Target, a bacterial DUF4268 domain-containing protein (possibly just one domain of it): MTKQEKYPVYFQSLIDELREQHNFTNARRPGQGKPYYAFASGTTGIKYVAGFDSKGGQVYTALGIYSKDHEKNKAIFDALEERKSEIEGRFGMQLEWYRRDDIVRSSLGLWREGDIDSDEHALATIKAWHIENLLKFKAVFTSEIQRARETLQSF

Starting binder, a 120-residue nanobody: EVQLVESGGGLVQAGGSLRLSCAASGFTLSGASVTWYRQAPGKEREWVAAIIGGDFTFYADSVKGRFTISRDNSKNTVYLQMNSLKPEDTAVYYCNVNKQVEPRRFAEYWGQGTQVTVSS

Here is the predicted structure of the unmutated complex.
């Protein structure tokens, strides 16, 4: 199987477990051939993302600030970053923060080694890692996203 | 200060059973990937069984159908039930955990091991 054929299989398995065992999502099907899946957070333009780096060898879990409005994305990012120490304390480790002024999107997240071409045991390890961190992102960021939105409405 | 402590090893006749325990302190095993390895004298350490988040289990071919890995989250402990033991199963058994500690770095933890000896 090609990588593009393997991604839908992986993400279908991830989506099914997140829906059936964790009530994390109502999603039922992955996109075709994409090395990532972006789950709705309940806030337009903000996603919880699980993915494989397109260059291979790396896997990520992230909060994506993905609206089409550059200024809005950076304002949300900055509001979250003002609380970086508190957020990382609740999350239980440091995160990597990517403002990316040169593009519309911003994100923050974490990485591990892994590849879609890995064997069944390694892919199960990656899946468990994605589930753990997606759940942790939702647990920590639900209130932080709401706080950031309220801060922006005050200005 | 993560600690892993194996127990439950001992001497047993071929065909017998043992249950190994790996008890964790300093973090929770719920959702963690825990792997049992073994090392016989003069041999390299080899992978035996793993339990991964969502309680997926994996076994080396040499132990499939005889060994069962399980997790008891209330006791923060992973078990290896070893049935139909053979002299070839004689080894020191170790449990292993990899825990992410930074956005790009994992720390690896090992127990000190527990001896299993299977007499013919």
């Amino acid at each position: 199987m090609t990588k593009q054929e393997k991604y839908p299989v992986y993400f279908q398995s991830l989506i099914d477990e997140l829906r059936e065992q964790h009530n994390f999502t109502n999603a039922r099907r992955p996109g075709q051939g994409k090395p990532y899946y972006a789950f709705a957070s309940g806030t337009t333009g903000i996603k919880y993302v699980a993915g494989f780096d397109s260059k291979g060898g790396q896997v990520y879990t992230a909060l994506g600030i993905y609206s089409k409005d550059h200024e809005k994305n950076k304002a949300i990012f900055d509001a979250l970053e003002e609380r970086k120490s508190e957020i990382e304390g609740r999350f239980g480790m440091q995160l990597e923060w990517y403002r990316r002024d040169d593009i519309v999107r911003s994100s923050l997240g974490l990485w591990r080694e892994g590849d879609i071409d890995s064997d069944e045991h390694a892919l199960a390890t990656i899946k468990a890692w994605h589930i753990e961190n997606l759940l942790k992102f939702k647990a920590v960021f639900t209130s932080e996203i709401q706080r950031a939105r309220e801060t922006l409405q005050s200005f | 200060e993560v600690q892993l402590v194996e127990s439950g090893g001992g001497l047993v006749q071929a065909g017998g059973s043992l249950r190994l325990s790996c008890a964790a302190s300093g973090f929770t095993l719920s959702g963690a990937s825990v792997t049992w390895y073994r090392q016989a004298p003069g041999k390299e350490r080899e992978w035996v069984a793993a339990i991964i988040g969502g309680d997926f289990t994996f076994y080396a071919d040499s132990v499939k159908g005889r060994f069962t890995i399980s997790r008891d989250n209330s006791k923060n402990t992973v078990y290896l039930q070893m049935n139909s033991l053979k002299p070839e199963d004689t080894a020191v058994y170790y449990c292993n955990v990899n825990k992410q500690v930074e956005p790009r770095r994992f720390a690896e933890y090992w127990g000190q091991g527990t001896q299993v000896t299977v007499s013919s």

The site spanned two kinds of surface on the target. One was a strand region including Glu96, Tyr98, Leu110, Trp111 and Arg112, beside a loop running from Met93 to Leu95. The other was helical, with residues from Glu120 to Asn133 and, from another helix, Glu17. The nanobody's CDR3 loop lay mainly against the first and its CDR2 loop against the second.

Residues are numbered sequentially along each chain, not by an antibody scheme. Every structure and binding outcome here was computed rather than measured.

## Trial 1: E102G

The binder's Glu102, in CDR3, only grazed the target's Met93. With glycine in its place, predicted binding was stronger, and this design became the current lead.

Gly102 brushed Met93 and Gln94. The binder's Ile52 traded Ala124 for Ala128 and its Phe56 picked up Glu17, while its Phe58 lost Glu120 and its Phe106 lost Trp129. Glycine may have let the loop turn more comfortably, or it may have helped to remove a negative charge near an acidic site.

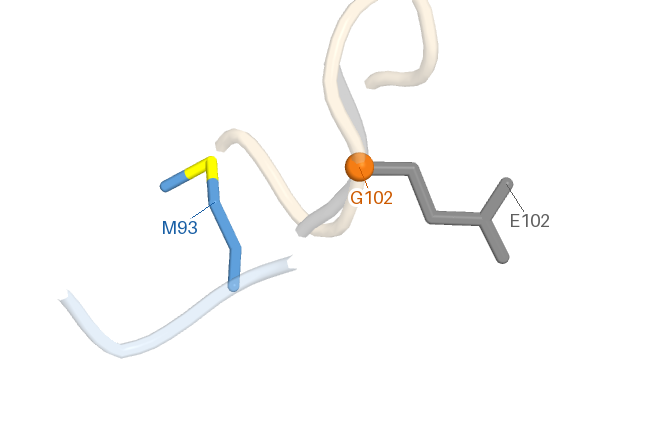
E102G beside the target's Met93, with the old side chain in gray, the new one in orange and target residues in blue. Here and below, any dashes link polar atoms that lie close in one sampled model; only those that persist from model to model count as bonds in the text.

## Trial 2: R104F+F106Y

In CDR3, Arg104 packed against the target's Glu96 and Trp111, formed a salt bridge with Glu96 and hydrogen-bonded to Tyr98. Phe106 rested on the target's Arg112. The pair of edits was predicted to weaken binding sharply.

No reliable pose emerged. Phenylalanine can supply neither arginine's charge nor its hydrogen bonds, a plausible cause, though Tyr106 may have contributed.

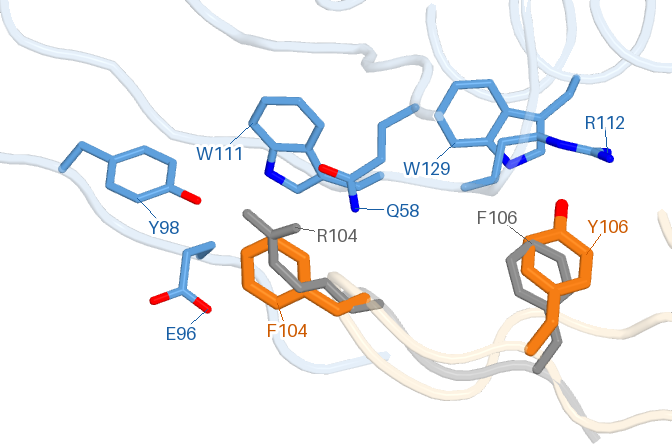
R104F+F106Y with the target's Glu96, Tyr98, Trp111, Arg112 and Trp129.

## Trial 3: S33W+I52L+G53T

Ser33 in CDR1 lightly touched the target's Thr125. In CDR2, Ile52 packed on Thr125 and Ala128, and Gly53 skimmed Glu132. Predicted binding came out weaker.

Trp33 reached the target's Trp129, but the pose shifted, Leu52 and Thr53 made no lasting contact, and the binder's Phe56 left Glu17. The added bulk may have pushed CDR2 off the helix.

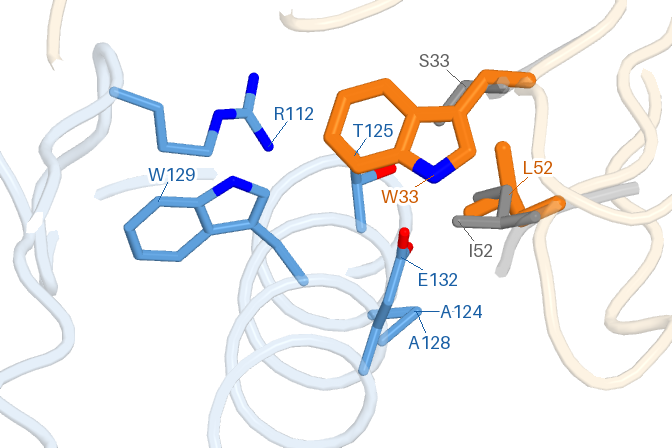
I52L and S33W near the target's Ala124, Thr125, Ala128 and Trp129.

## Trial 4: P103F+F106S

The binder's Pro103 nestled against the target's Gln94, Leu95, Glu96 and Leu110, and its backbone hydrogen-bonded to that of Trp111. Phe106 lay on Arg112. These edits were expected to reduce affinity.

The nanobody bound differently in the model, with Phe103 against Glu96 alone and Ser106 just reaching Trp129. Proline's ring restricts the backbone and probably held it in position for the hydrogen bond, although the two edits could not be separated here.

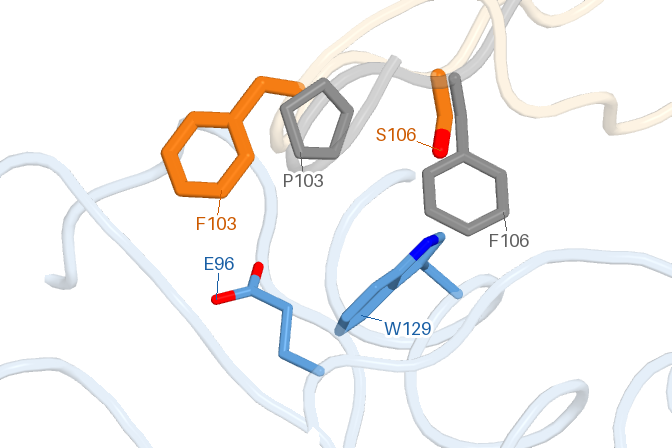
P103F+F106S in an overlay of the two designs, with the target's Glu96 and Trp129.

## Trial 5: G54D+F56Q

In CDR2, Gly54 had no consistent contact, while Phe56 packed on the target's Glu17, Ala128 and Ile131. The change was predicted to strengthen binding, and the variant took over as the current lead.

The edited residues' contacts do not explain this. Gln56 only grazed Ala124, and Asp54 sat near the like-charged Glu17. However, the binder's Ile52 moved from Ala128 back to Ala124 and its Phe58 regained Glu120, so CDR2 may have settled better along the helix.

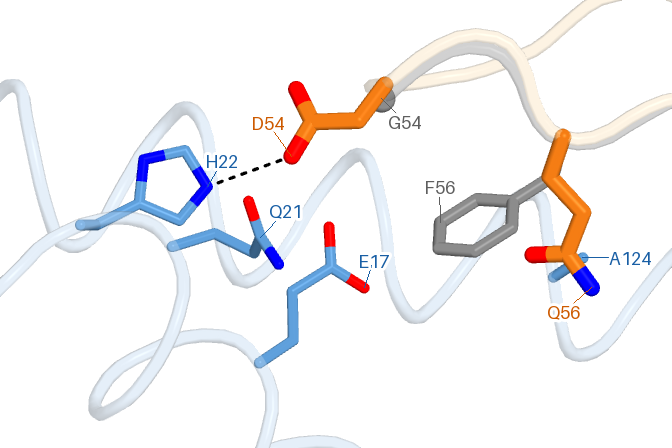
F56Q+G54D in an overlay of the two designs, with the target's Glu17, Gln21, His22 and Ala124.

## Trial 6: Y59F+K99R+E108D

Tyr59 in CDR2 and Lys99 and Glu108 in CDR3 all lacked steady contact with the target. Together, these conservative swaps were expected to enhance affinity, and all were carried forward.

The new residues made no steady contact either, leaving the gain unexplained. An effect on loop shape is possible, but no single edit can be credited.

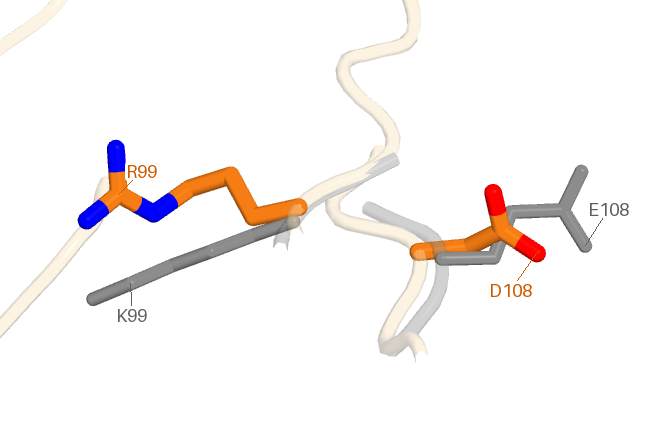
K99R and E108D, with no target residue close enough to be drawn.

## Trial 7: P103V+F106V

In the current lead, Pro103 packed on the target's Gln94, Leu95 and Glu96 and kept its backbone bond to Trp111. Phe106 still covered Arg112. With valine at both positions, predicted binding was far weaker.

The complex had no dependable pose. Valine is hydrophobic, but it offers neither proline's backbone constraint nor a flat ring to lay against arginine, and either loss could have mattered.

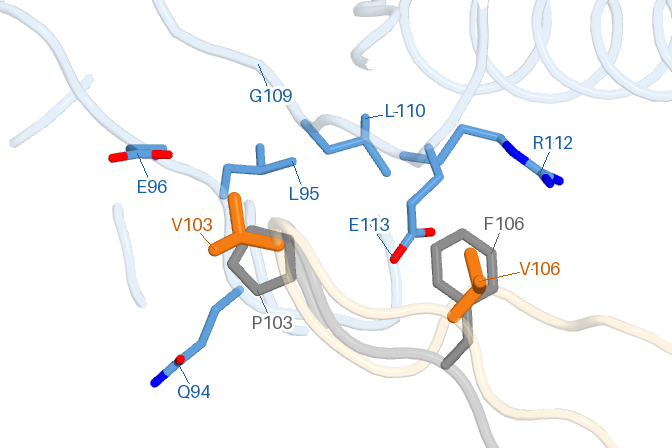
P103V+F106V with the target's Gln94, Leu95, Glu96, Leu110 and Arg112.

## Trial 8: V101W

Val101 in CDR3 made only glancing contact with the target's Met93. Tryptophan here was predicted to weaken binding greatly.

The nanobody could no longer be placed with confidence. Since this edit came alone, it shows that a light contact need not mean spare room. The large indole ring probably crowded the target or distorted the loop.

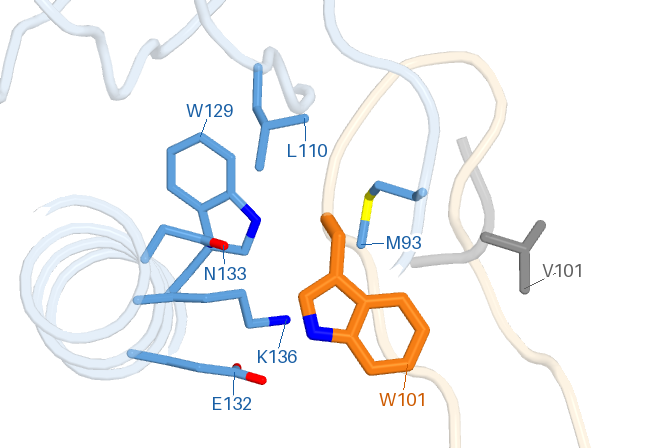
V101W laid onto the earlier design's pose, with the target's Met93, Leu110, Trp129 and Glu132.

## Trial 9: G102A+P103I

The binder's Gly102 skimmed the target's Met93, Gln94 and Leu110, while Pro103 held Gln94 to Glu96 and the Trp111 backbone. A large drop in predicted affinity followed these edits.

Ala102 brushed only Met93. Ile103 packed on Leu95, Glu96 and Leu110, but without the backbone hydrogen bond. The binder's Phe106 gained Trp129, while its Arg104 lost both its packing on Glu96 and its bond to Tyr98. Hydrophobic contact apparently could not make up for disturbed polar geometry.

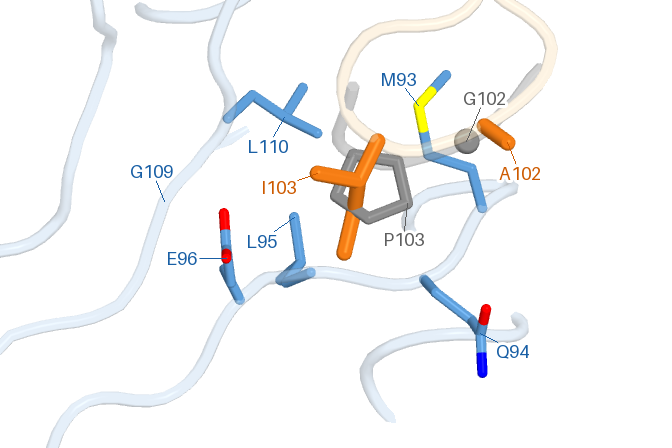
P103I+G102A with the target's Met93, Gln94, Leu95, Glu96 and Leu110.

## Trial 10: G102M+P103Y

These edits replaced the same CDR3 pair, Gly102 near the target's Met93 and Pro103 against Gln94 to Glu96 and Trp111. Predicted binding was much weaker.

No convincing pose was found. Glycine followed by proline can support a compact turn, and two large side chains may have prevented that shape or simply not fitted.

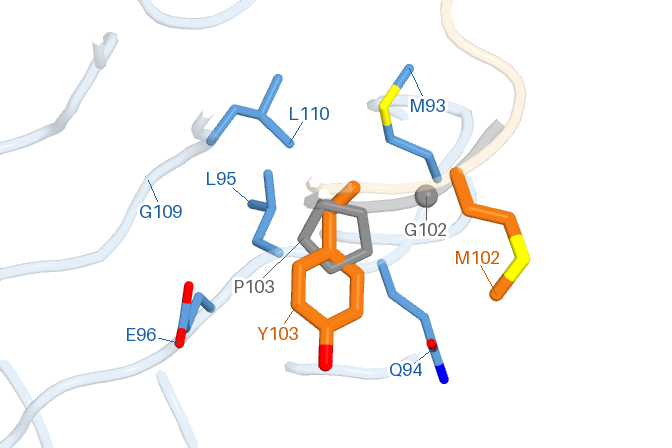
P103Y+G102M with the target's Met93, Gln94, Leu95, Glu96 and Leu110.

## Trial 11: P103Q+R104Y

The binder's Pro103 supplied the backbone bond to the target's Trp111, and Arg104 the salt bridge to Glu96 and hydrogen bond to Tyr98. Changing both was expected to reduce affinity severely.

The pose became uncertain. Glutamine and tyrosine can both form hydrogen bonds, but they provide neither proline's rigidity nor a positive charge, which suggests that polarity alone was not enough.

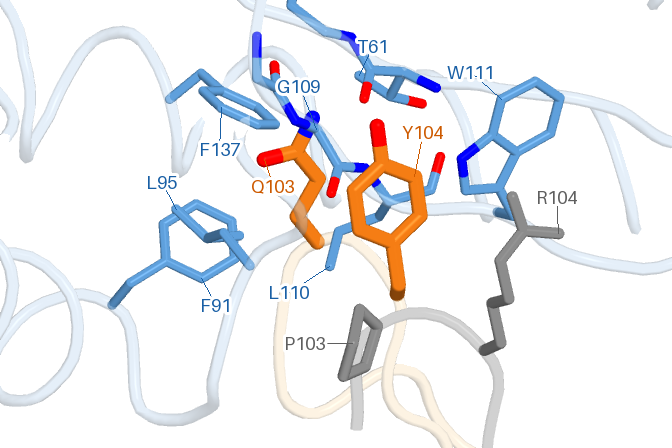
R104Y+P103Q laid onto the earlier design's pose, with the target's Leu95, Gly109, Leu110 and Trp111.

## Trial 12: Q100N+G102I

Gln100 in CDR3 packed on the target's Met93 and hydrogen-bonded to both Trp129 and the Trp111 backbone. Gly102 lightly touched Met93, Gln94 and Leu110. This variant's predicted binding was far weaker.

It gave no trustworthy pose. Asparagine keeps the amide but is one carbon shorter, perhaps too short to link the strand and helix. The branched Ile102 could equally have upset the turn.

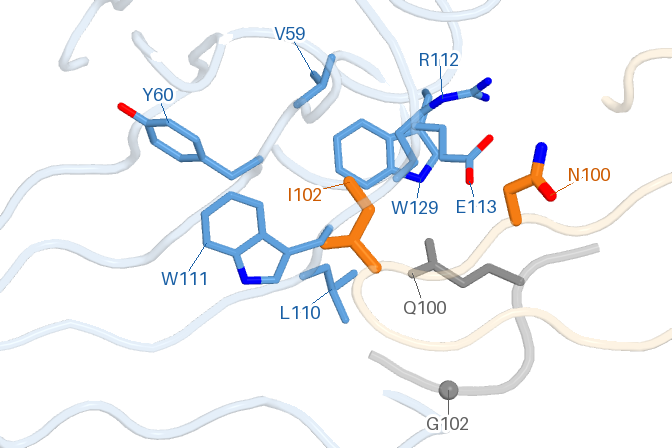
Q100N+G102I laid onto the earlier design's pose, with the target's Leu110, Trp111, Arg112 and Trp129.

## Trial 13: G53S+F58Y+P103I

In CDR2, Gly53 grazed the target's Ala128, and Phe58 packed on Glu120, His121 and Ala124. In CDR3, Pro103 sat against Gln94 to Glu96 and bonded to Trp111. The combination was predicted to weaken binding substantially.

No clear pose resulted. Ile103 had also featured in trial 9, making it a likely suspect, so little can be concluded about the CDR2 edits.

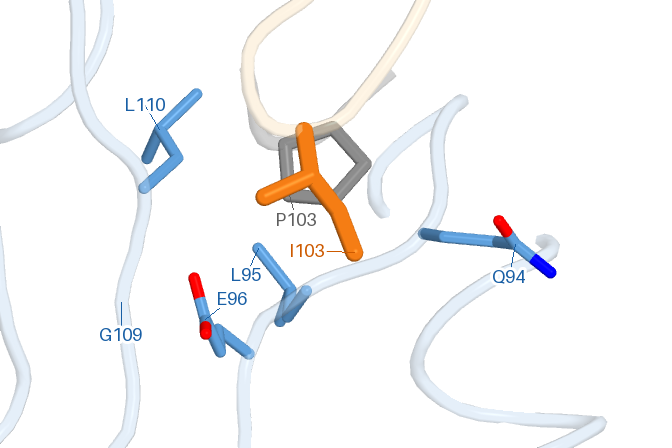
P103I with the target's Gln94, Leu95, Glu96, Gly109 and Leu110.

## Trial 14: P103F

Here the binder's Pro103, with its packing on the target's Gln94 to Glu96 and its bond to Trp111, was the only residue changed. Predicted binding was much weaker than for the current lead.

As in trial 4, the nanobody adopted another pose, where Phe103 packed only on Glu96. This one substitution was therefore enough to undo the modelled arrangement, supporting the idea that proline's compact shape and fixed backbone suited the spot.

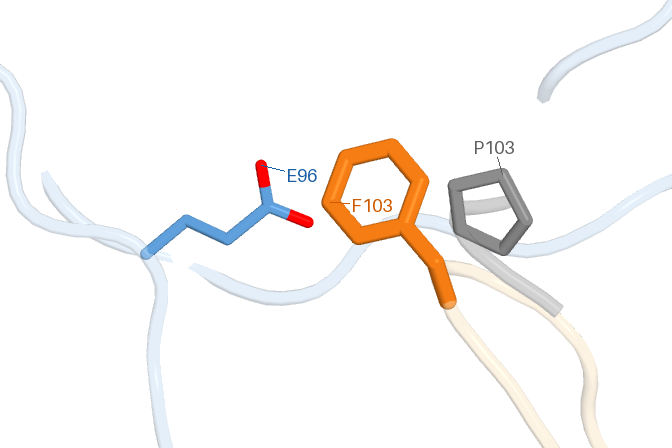
P103F in an overlay of the two designs, with the target's Glu96.

## Trial 15: L29I+V34M

Neither Leu29 nor Val34, both in CDR1, had a steady contact with the target. The edits were predicted to strengthen binding, making this variant the current lead.

Ile29 and Met34 also stayed clear of the target. Elsewhere, though, the binder's Arg99, introduced in trial 6, formed a salt bridge with Glu132, and its Phe106 packed on Trp129 again. Repacking within the nanobody may have nudged CDR3 into a better position.

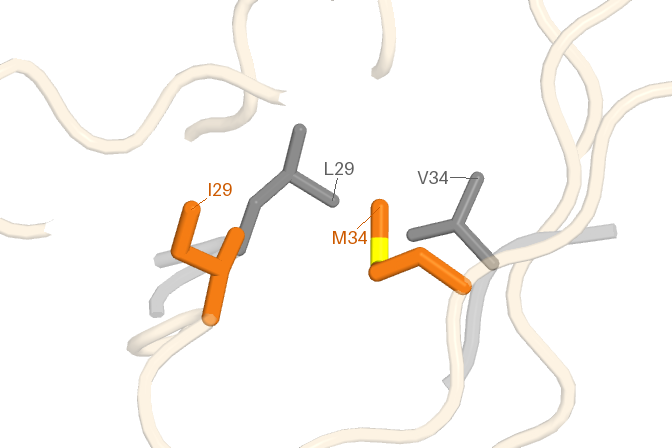
L29I+V34M, with no target residue close enough to be drawn.

## Trial 16: N98D+P103F

The binder's Asn98, near the start of CDR3, had no stable target contact. Pro103 still engaged the target's Gln94 to Glu96 and Trp111. These edits were expected to reduce affinity by a wide margin.

The pose was unresolved. Given trial 14, Phe103 could account for that, leaving the effect of Asp98 unknown.

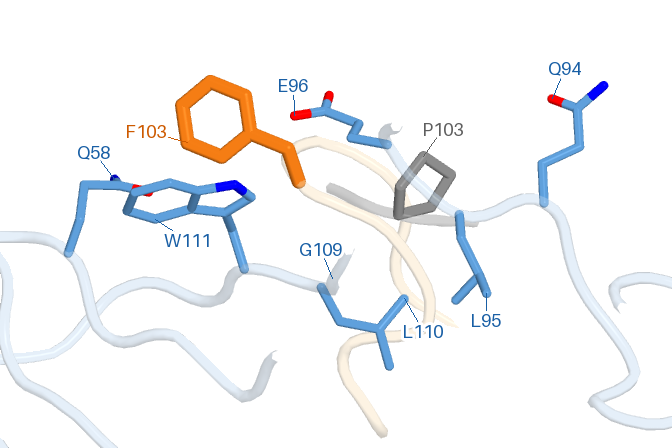
P103F laid onto the earlier design's pose, with the target's Gln94, Leu95, Glu96, Leu110 and Trp111.

## Trial 17: A32L+I52L+Q56Y

Ala32 in CDR1 made no regular contact. In CDR2, Ile52 packed on the target's His121, Ala124 and Thr125, and Gln56 brushed Ala124. Predicted binding was far weaker with these edits.

The nanobody moved to a different pose, with Leu32 grazing the target's Gly92, Leu52 on Lys136 and Tyr56 on Ala139. Leu52 had also left its patch in trial 3, hinting that isoleucine's branching fitted better, though that edit was never tested alone.

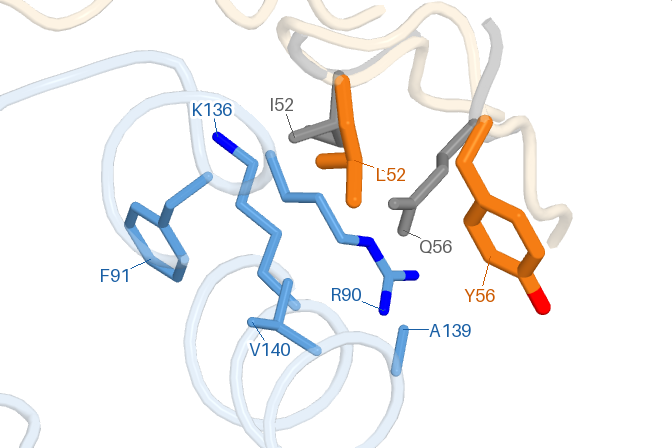
I52L and Q56Y in an overlay of the two designs, with the target's Phe91, Lys136, Ala139 and Val140.

## The resulting design

The best design came from trial 15 and carried L29I+V34M+G54D+F56Q+Y59F+K99R+E102G+E108D. Its interface was modelled with confidence, and its predicted binding was far stronger than that of the starting nanobody.

Final binder: EVQLVESGGGLVQAGGSLRLSCAASGFTISGASMTWYRQAPGKEREWVAAIIGDDQTFFADSVKGRFTISRDNSKNTVYLQMNSLKPEDTAVYYCNVNRQVGPRRFADYWGQGTQVTVSS

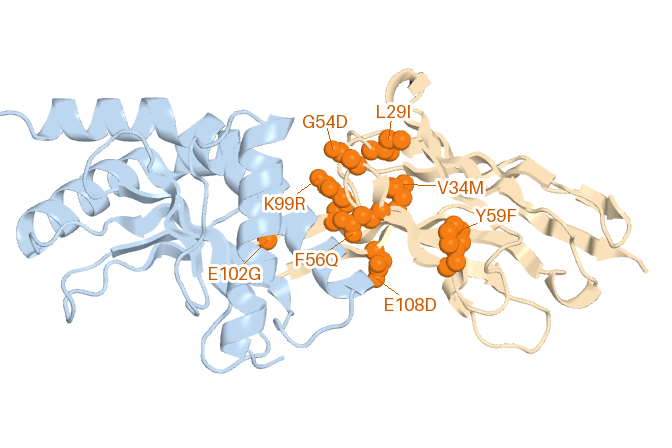
The whole final complex, with the target in pale blue, the binder in pale orange and side chains that differ from the start as orange spheres.

## What this target wants

The predictions favor a precisely shaped CDR3 against the target's strands. The binder's Gln100 offers an amide long enough to reach both Trp129 and the Trp111 backbone. Glycine is favored at 102, and proline at 103 packs on Gln94 to Glu96 while bonding to the Trp111 backbone. Arg104 supplies positive charge for Glu96 and a hydrogen bond for Tyr98, Arg99 pairs with Glu132, and Phe106 lays an aromatic ring on Arg112 and Trp129. The evidence is most direct at 101 to 103, since the other positions changed only in combination.

On the helical side, the models favor hydrophobic packing from the binder's Ile52, Phe58 and framework Trp47, which together cover the target's Glu120, His121, Ala124 and Thr125. Position 56 does not appear to need an aromatic ring.

The predictions argue against replacing Pro103, putting tryptophan at 101, adding a side chain at 102 or removing the charge at 104, and more tentatively against leucine at 52. They favor keeping the central contacts intact and refining the residues around them, including some that never touch the target.